A lone phenylalanine sits among aspartates and glutamates at this largely helical site on an M1 family aminopeptidase from Micrococcales. The binder is a nanobody, and both chains are numbered sequentially as shown, with no antibody scheme. Nothing here is measured: every structure and outcome is a computed prediction.

Target, possibly a single domain of the enzyme: MSPQRWADIWLNEGWATYAAHLWREHRGTTTAQAEFDAVMAVPADDEFWDVVVADPGAEHLFADAVYDRGAATLHALRTKIGDEAFFALAKQWVARHDDGTASTADFEALAEEVAGQDLGHFFDVWVRTPGKPTDW

Starting nanobody: QVQLVEYGGGSVQAGGYLRLSCVASGSSIRILLMGWYRQAPGKERELVASIISGGKTYYADSVKGRFTISRDNAKNTVYLQMNSLKPEDTAVYYCAAFPLGGGFELYWGQGTQVTVSS

Backbone model:
Amino acid sequence: MSPQRWADIWLNEGWATYAAHLWREHRGTTTAQAEFDAVMAVPADDEFWDVVVADPGAEHLFADAVYDRGAATLHALRTKIGDEAFFALAKQWVARHDDGTASTADFEALAEEVAGQDLGHFFDVWVRTPGKPTDW
Amino acid sequence: QVQLVEYGGGSVQAGGYLRLSCVASGSSIRILLMGWYRQAPGKERELVASIISGGKTYYADSVKGRFTISRDNAKNTVYLQMNSLKPEDTAVYYCAAFPLGGGFELYWGQGTQVTVSS
């Protein structure tokens, strides 16, 4: 994986993690909200929140934050834009990028198009800024 | 890796109570959520109750008001207090743990039998 793709690894790993949450929700094992709440219960001063998931660097490519904050970002997006828009986004993302060539900017642009709203602040807070998100 | 062992199962008459415990041992992997599940013969395993590291709890509708999940972090133990037991609560009860960074993988205990006779 090239260094310029490191900024986008959270997309693949966050989606893989969130897909597991959605699968467990479908099966009735737990809810995606309960797993989101569990991530958000990690204290704000924990090093978990120090990793900028869209800029993790070589030493953080496989940090828990790339997976679990990535999944939390997707769930937060789902709650912000609603289920209808979110699952439409998921379908379009898979259909458009099944060859594995996609960036955070591409995902952000598609999300804004599908939801019909500006999501710049949302993505800034969740994937481009260190710290535990408090408003998005 | 984390190992989970359930205790406290047994037989009780309807209207009675039991307290289950689940002792976690092994790795220092952070556990985001722990839960109790049950499986009656011929049925799928279903959620009973779960608790996240911050203490928030979730319950199946069928047990709300009767069962209480709690944890003792010093003992690495999660409890299920089961009151007002009904024959429908008869099942093998399993403890599960959801690790940070686990993806598809969950840790499961071996289960403990609860039998409620009418």

The first mutant pairs L32T in CDR1 with G54A in CDR2. Leu32 only grazes the target's Ala38, Val39 and Val42, as Gly54 does Ala41. The mutant is predicted to bind better and becomes the current lead. Thr32 hydrogen-bonds to the backbone of target Ala38 and rests against Ala38 and Ala41, while binder Arg30 gains contact with Phe48 and a salt bridge to Asp64. Ala54 remains peripheral, so threonine is the likelier contributor, though it is not tested alone.

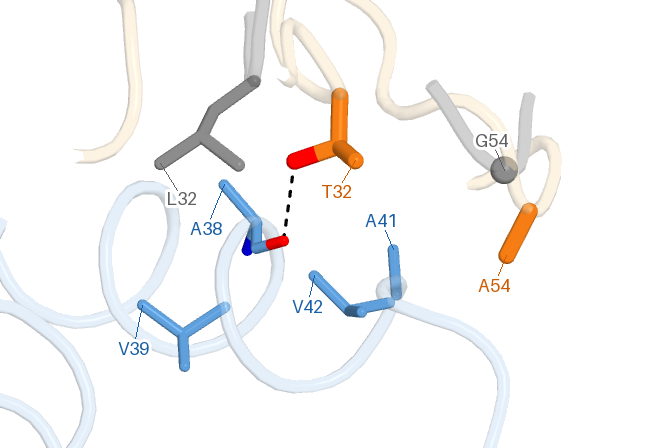
L32T and G54A beside target Ala38, Ala41 and Val42, with old side chains gray, new ones orange and target residues blue. The close-ups each come from a single predicted structure, whose polar contacts are dashed; the text goes by what most predictions agree on, which may be fewer bonds.

K56I and G102R replace a CDR2 lysine salt-bridged to target Asp37 and a CDR3 glycine that brushes Thr17, Tyr67 and Asp68. Together they sharply weaken predicted affinity. The nanobody has no reliable placement, so the loss of the lysine's charge is only a plausible cause.

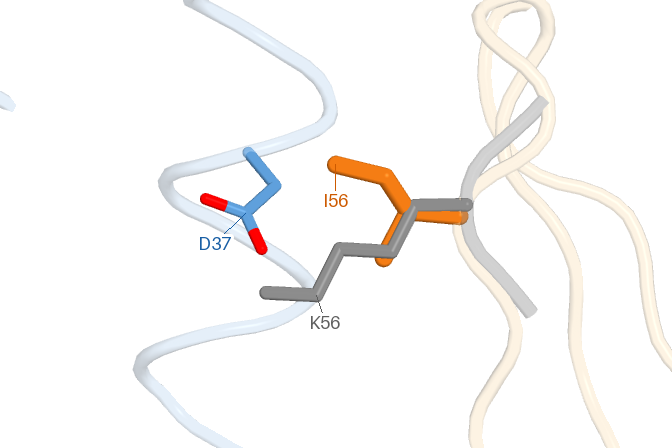
K56I beside target Asp37.

L106F enlarges a CDR3 leucine lying against target Arg24. Relative to the current lead, the modelled effect is reduced binding. Phe106 keeps Arg24 and adds Thr29, but binder Phe98 loses target Thr30 and Glu35, and binder Leu33 loses Ala38. The ring may unsettle the surrounding packing.

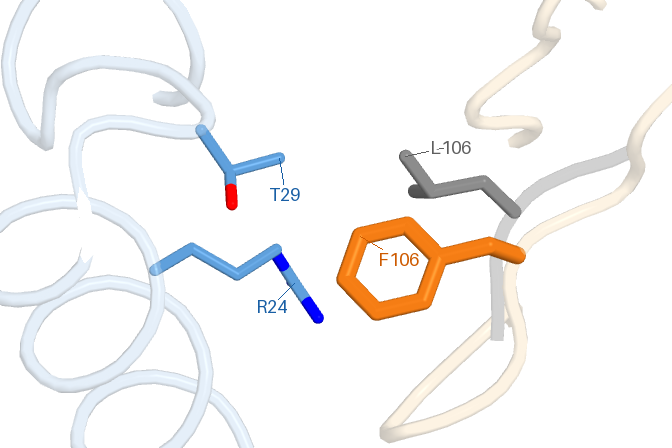
L106F with target Arg24 and Thr29.

L100I and F104K both alter CDR3. Leu100 touches target Asp68, while Phe104 lies against Ala16 and Ala20 and hydrogen-bonds through its backbone to Arg24. This mutant binds better in the prediction, and both mutations are carried forward. Ile100 keeps Asp68 and reaches the hydrophobic Val39 and Phe48. Lys104 forms a salt bridge with target Glu35, despite the like charge of nearby Arg24. Either the added packing or the charge pair could account for the gain.

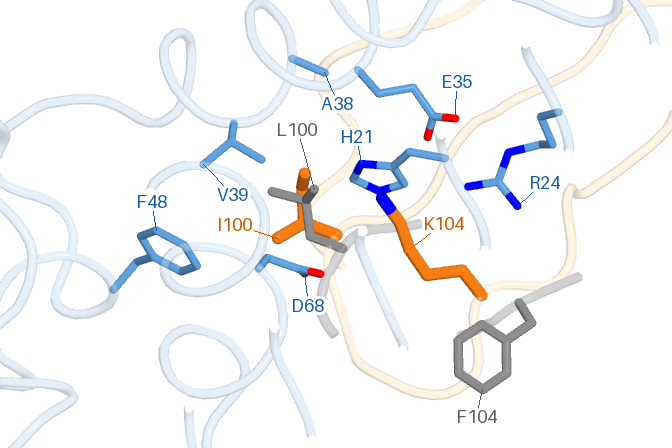
L100I and F104K with target Arg24, Glu35, Val39, Phe48 and Asp68.

I100N and G102S place polar side chains where Ile100 meets target Val39, Phe48 and Asp68, and where Gly102 skims Asp64, Tyr67 and Asp68. Computed affinity falls steeply. Ser102 contacts Tyr67, but Asn100 hardly engages the target, and binder Thr32 loses Ala41 and Val42. An amide probably suits the hydrophobic patch poorly, although serine may share the blame.

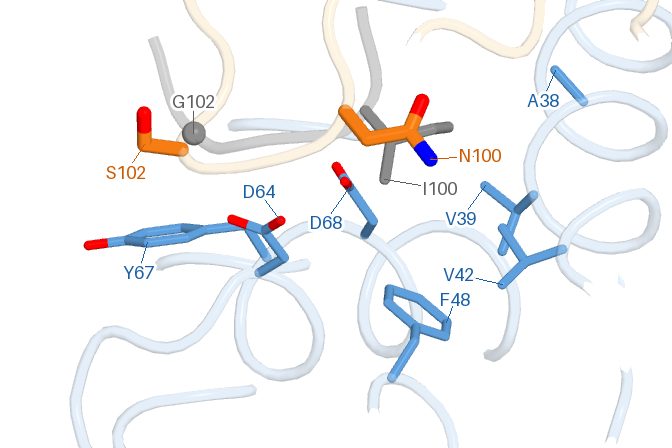
I100N and G102S with target Val39, Phe48, Tyr67 and Asp68.

G101D adds a carboxylate to a CDR3 glycine whose backbone hydrogen-bonds to target Asp68. The predicted effect is improved binding, making this the current lead. Asp101 keeps that bond, and the backbone of binder Gly102 now bonds to Asp68 too. Binder Phe98 regains Glu35, though Ile100 loses Val39. Charge does not explain why an acid helps beside an acid; it may favor a loop shape that presents the backbone to Asp68.

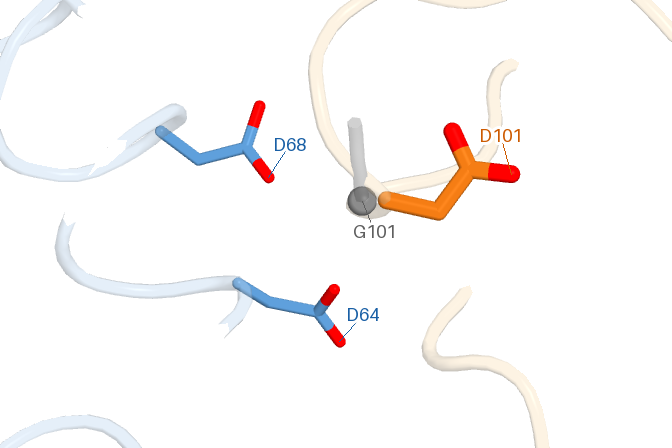
G101D near target Asp64 and Asp68.

R30K and Y58H come next. In CDR1, Arg30 lies against target Val42, Asp46 and Phe48, with salt bridges to Asp46 and Asp64. In CDR2, Tyr58 covers target Ala34 and hydrogen-bonds to Asp37. The mutant is expected to bind far worse. Lys30 retains only Val42 and Asp46, and His58 makes no lasting contact. Lysine lacks arginine's broad guanidinium group and histidine lacks tyrosine's reach, so both may contribute.

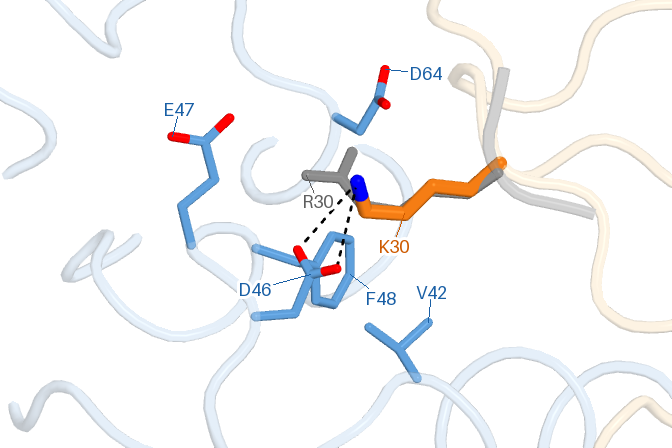
R30K with target Val42, Asp46, Phe48 and Asp64.

L33E puts a charge where a CDR1 leucine covers target Ala34 and Ala38. It greatly weakens modelled affinity, and no convincing bound arrangement emerges. The alanines offer a carboxylate nothing in exchange for shedding water, and the target's nearby Glu35 probably repels it.

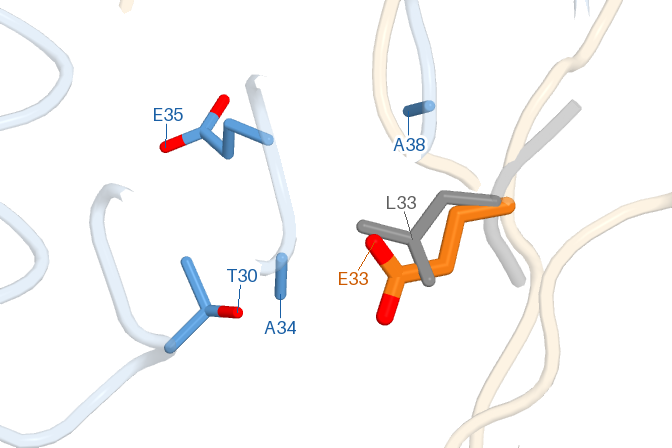
L33E overlaid on the current lead's pose, with target Ala34, Glu35 and Ala38.

T32D replaces the threonine that bonds to the backbone of target Ala38 and nestles against Ala38, Ala41 and Val42. The computed effect is a large loss of binding, with the nanobody's position left uncertain. Aspartate has neither the hydroxyl to donate a hydrogen bond nor the methyl group for packing, which may explain the result.

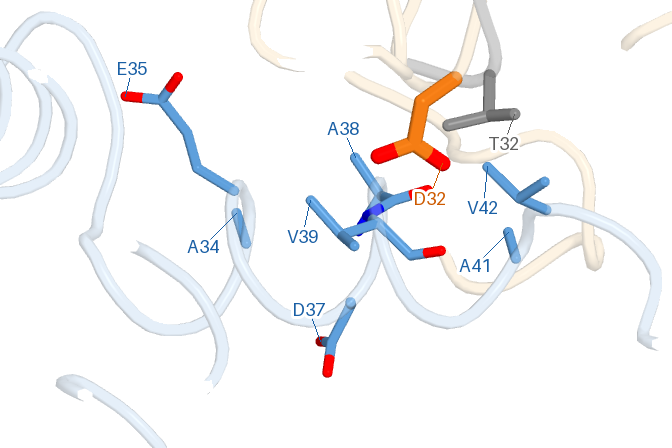
T32D overlaid on the current lead's pose, with target Ala38, Ala41 and Val42.

G102H and L106W add rings where the Gly102 backbone bonds to target Asp68 and Leu106 touches Arg24. The mutant is predicted to bind worse. His102 trades the Asp68 bond for one to Asp64 and contact with Tyr67. Trp106 spreads across target Arg24, Thr29 and Thr30, while binder Phe98 loses Thr30. That loss echoes L106F and suggests crowding.

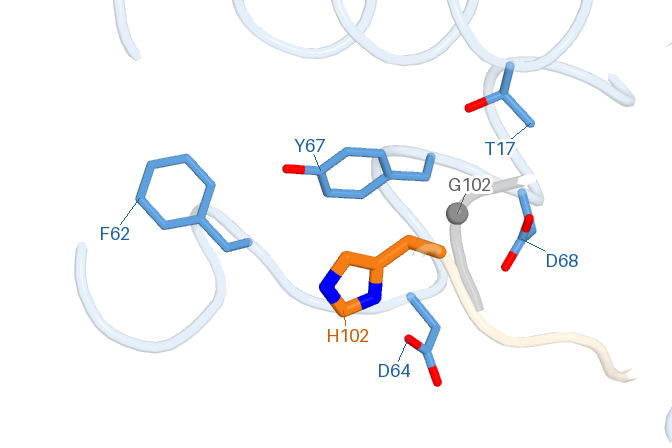
G102H with target Asp64, Tyr67 and Asp68.

R30F and T32L make CDR1 more hydrophobic, replacing the arginine paired with target Asp46 and Asp64 and the threonine bonded to Ala38. Predicted affinity drops sharply, and the complex cannot be modelled with confidence. Neither new side chain can supply those polar interactions, which is the likely cost.

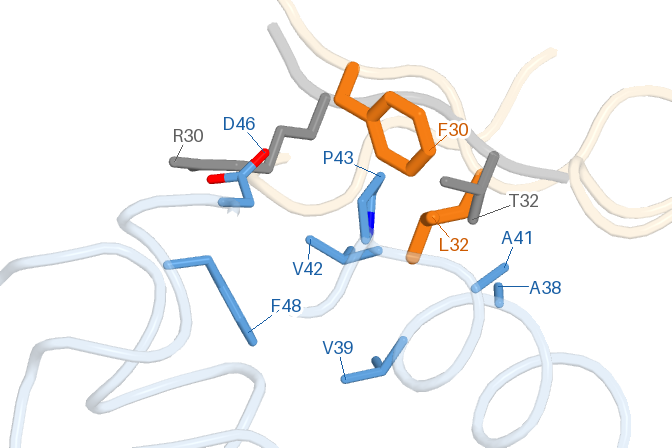
R30F and T32L overlaid on the current lead's pose, with target Ala38, Val42, Asp46 and Phe48.

Y58S and G102S put serines where Tyr58 meets target Ala34 and Asp37 and where Gly102 bonds to Asp68. Against the current lead, the expected effect is much weaker binding. There is no dependable pose to inspect. Serine is probably too short to stand in for tyrosine, but the mutations cannot be judged separately.

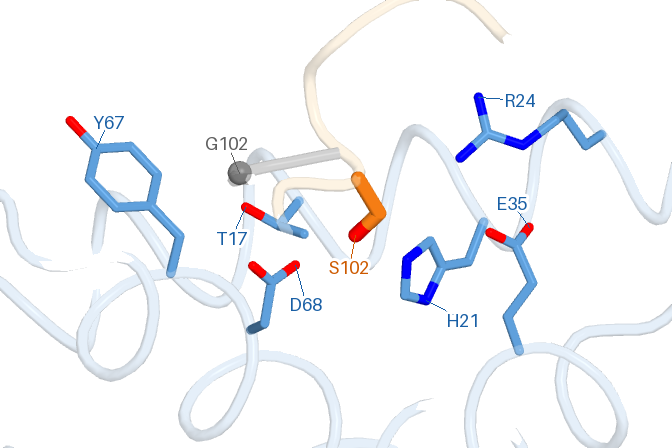
G102S overlaid on the current lead's pose, with target Thr17, Tyr67 and Asp68.

Y58V changes only the tyrosine that touches target Ala34 and Asp37. The mutant binds worse in the prediction. Val58 finds no stable partner, and binder Ile52 loses target Ala38, as it does in the mutant carrying His58. The position appears to need tyrosine's long ring and terminal hydroxyl.

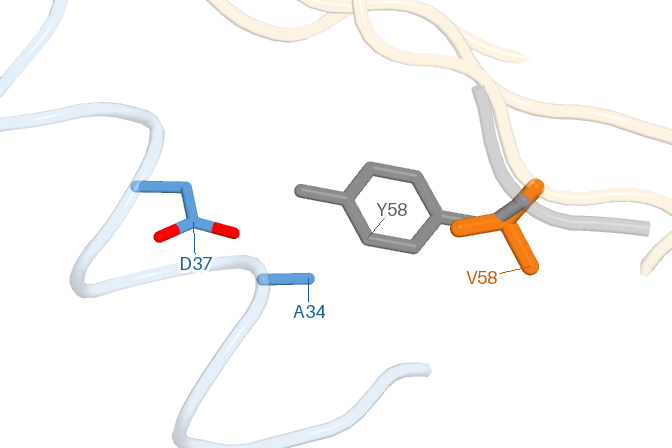
Y58V with target Ala34 and Asp37.

G102R, now alone, replaces the glycine whose backbone bonds to target Asp68. It leaves predicted affinity about as it is, and the current lead stays. Arg102 preserves that bond, touches Tyr67 and forms a salt bridge with Asp64. However, binder Asp101 now lies near Asp64, and their repulsion may cancel the benefit. This result also points to K56I as the main liability in the earlier pairing.

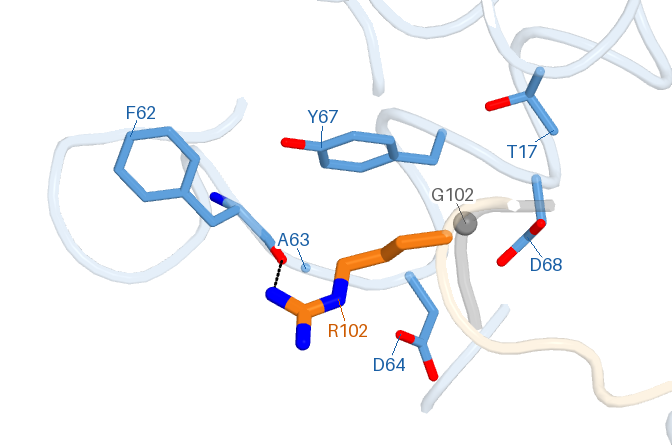
G102R with target Asp64, Tyr67 and Asp68.

G102Y and L106F introduce aromatics at the glycine bonded to target Asp68 and the leucine against Arg24. The modelled effect is a large reduction in binding. Tyr102 touches Tyr67 but gives up the Asp68 bond. Phe106 adds Thr29, while binder Phe98 again loses target Thr30. Since L106F alone costs less, the tyrosine probably adds to the damage.

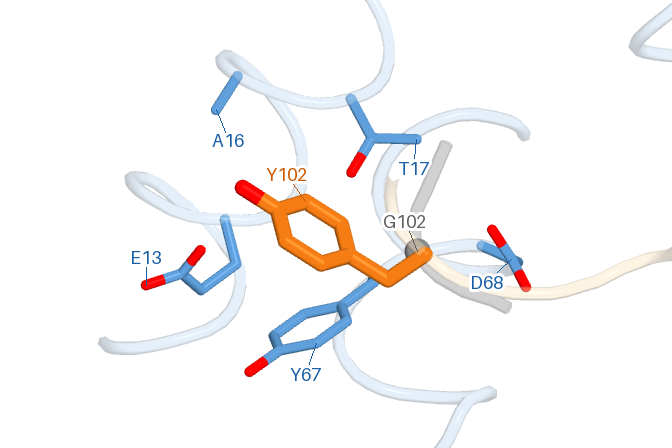
G102Y with target Thr17, Tyr67 and Asp68.

I100A trims the isoleucine resting against target Phe48 and Asp68. The mutant is predicted to bind far worse and has no well-defined placement. A methyl group presumably cannot fill this space, consistent with the poor showing of the mutant carrying Asn100.

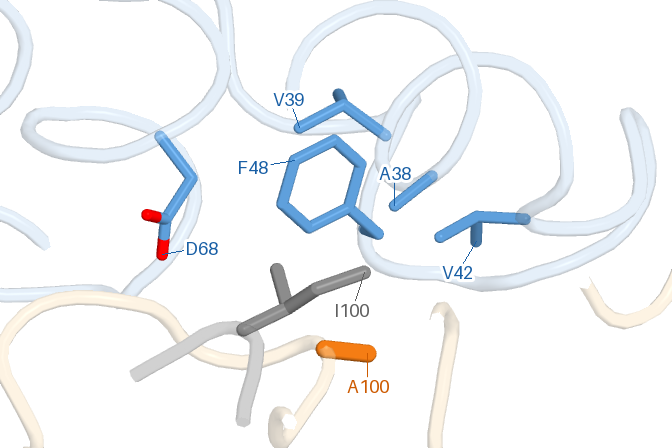
I100A overlaid on the current lead's pose, with target Val39, Phe48 and Asp68.

The best design carries L32T, G54A, L100I, G101D and F104K. It is predicted to bind far better than the starting nanobody, with a confidently modelled interface.

Final nanobody: QVQLVEYGGGSVQAGGYLRLSCVASGSSIRITLMGWYRQAPGKERELVASIISAGKTYYADSVKGRFTISRDNAKNTVYLQMNSLKPEDTAVYYCAAFPIDGGKELYWGQGTQVTVSS

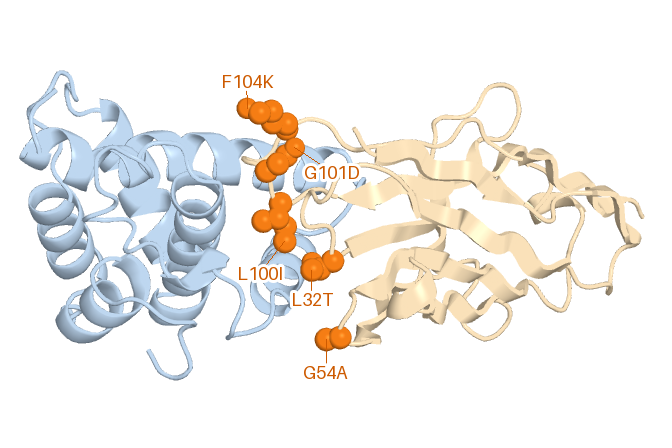
The final complex, with the target pale blue, the nanobody pale orange and the mutated side chains as orange spheres.

The predictions favor a binder that meets this target's acids with salt bridges and hydrogen bonds while covering the small hydrophobic patches between them. In CDR1, that means arginine at 30 for target Asp46, Phe48 and Asp64, a compact hydrogen-bond donor such as threonine at 32 for the Ala38 backbone, and leucine at 33 over Ala34 and Ala38. In CDR2, Ile52, Lys56 and Tyr58 converge on target Asp37, while the nanobody's framework Tyr37 holds target Thr29.

In CDR3, the predictions favor Phe98 against target Thr30 and Glu35, a branched hydrophobic residue at 100 against Phe48, and a backbone at 101 and 102 that bonds to Asp68, helped by aspartate at 101. Position 102 tolerates arginine without a clear gain. Ala54 and Lys104 are never tested alone and make no steady contact in the final interface. The changes to avoid are acids at 32 or 33, shorter side chains at 58 or 100, aromatic bulk at 106 and probably at 102, and, on the evidence of paired mutations only, replacing Arg30 or Lys56.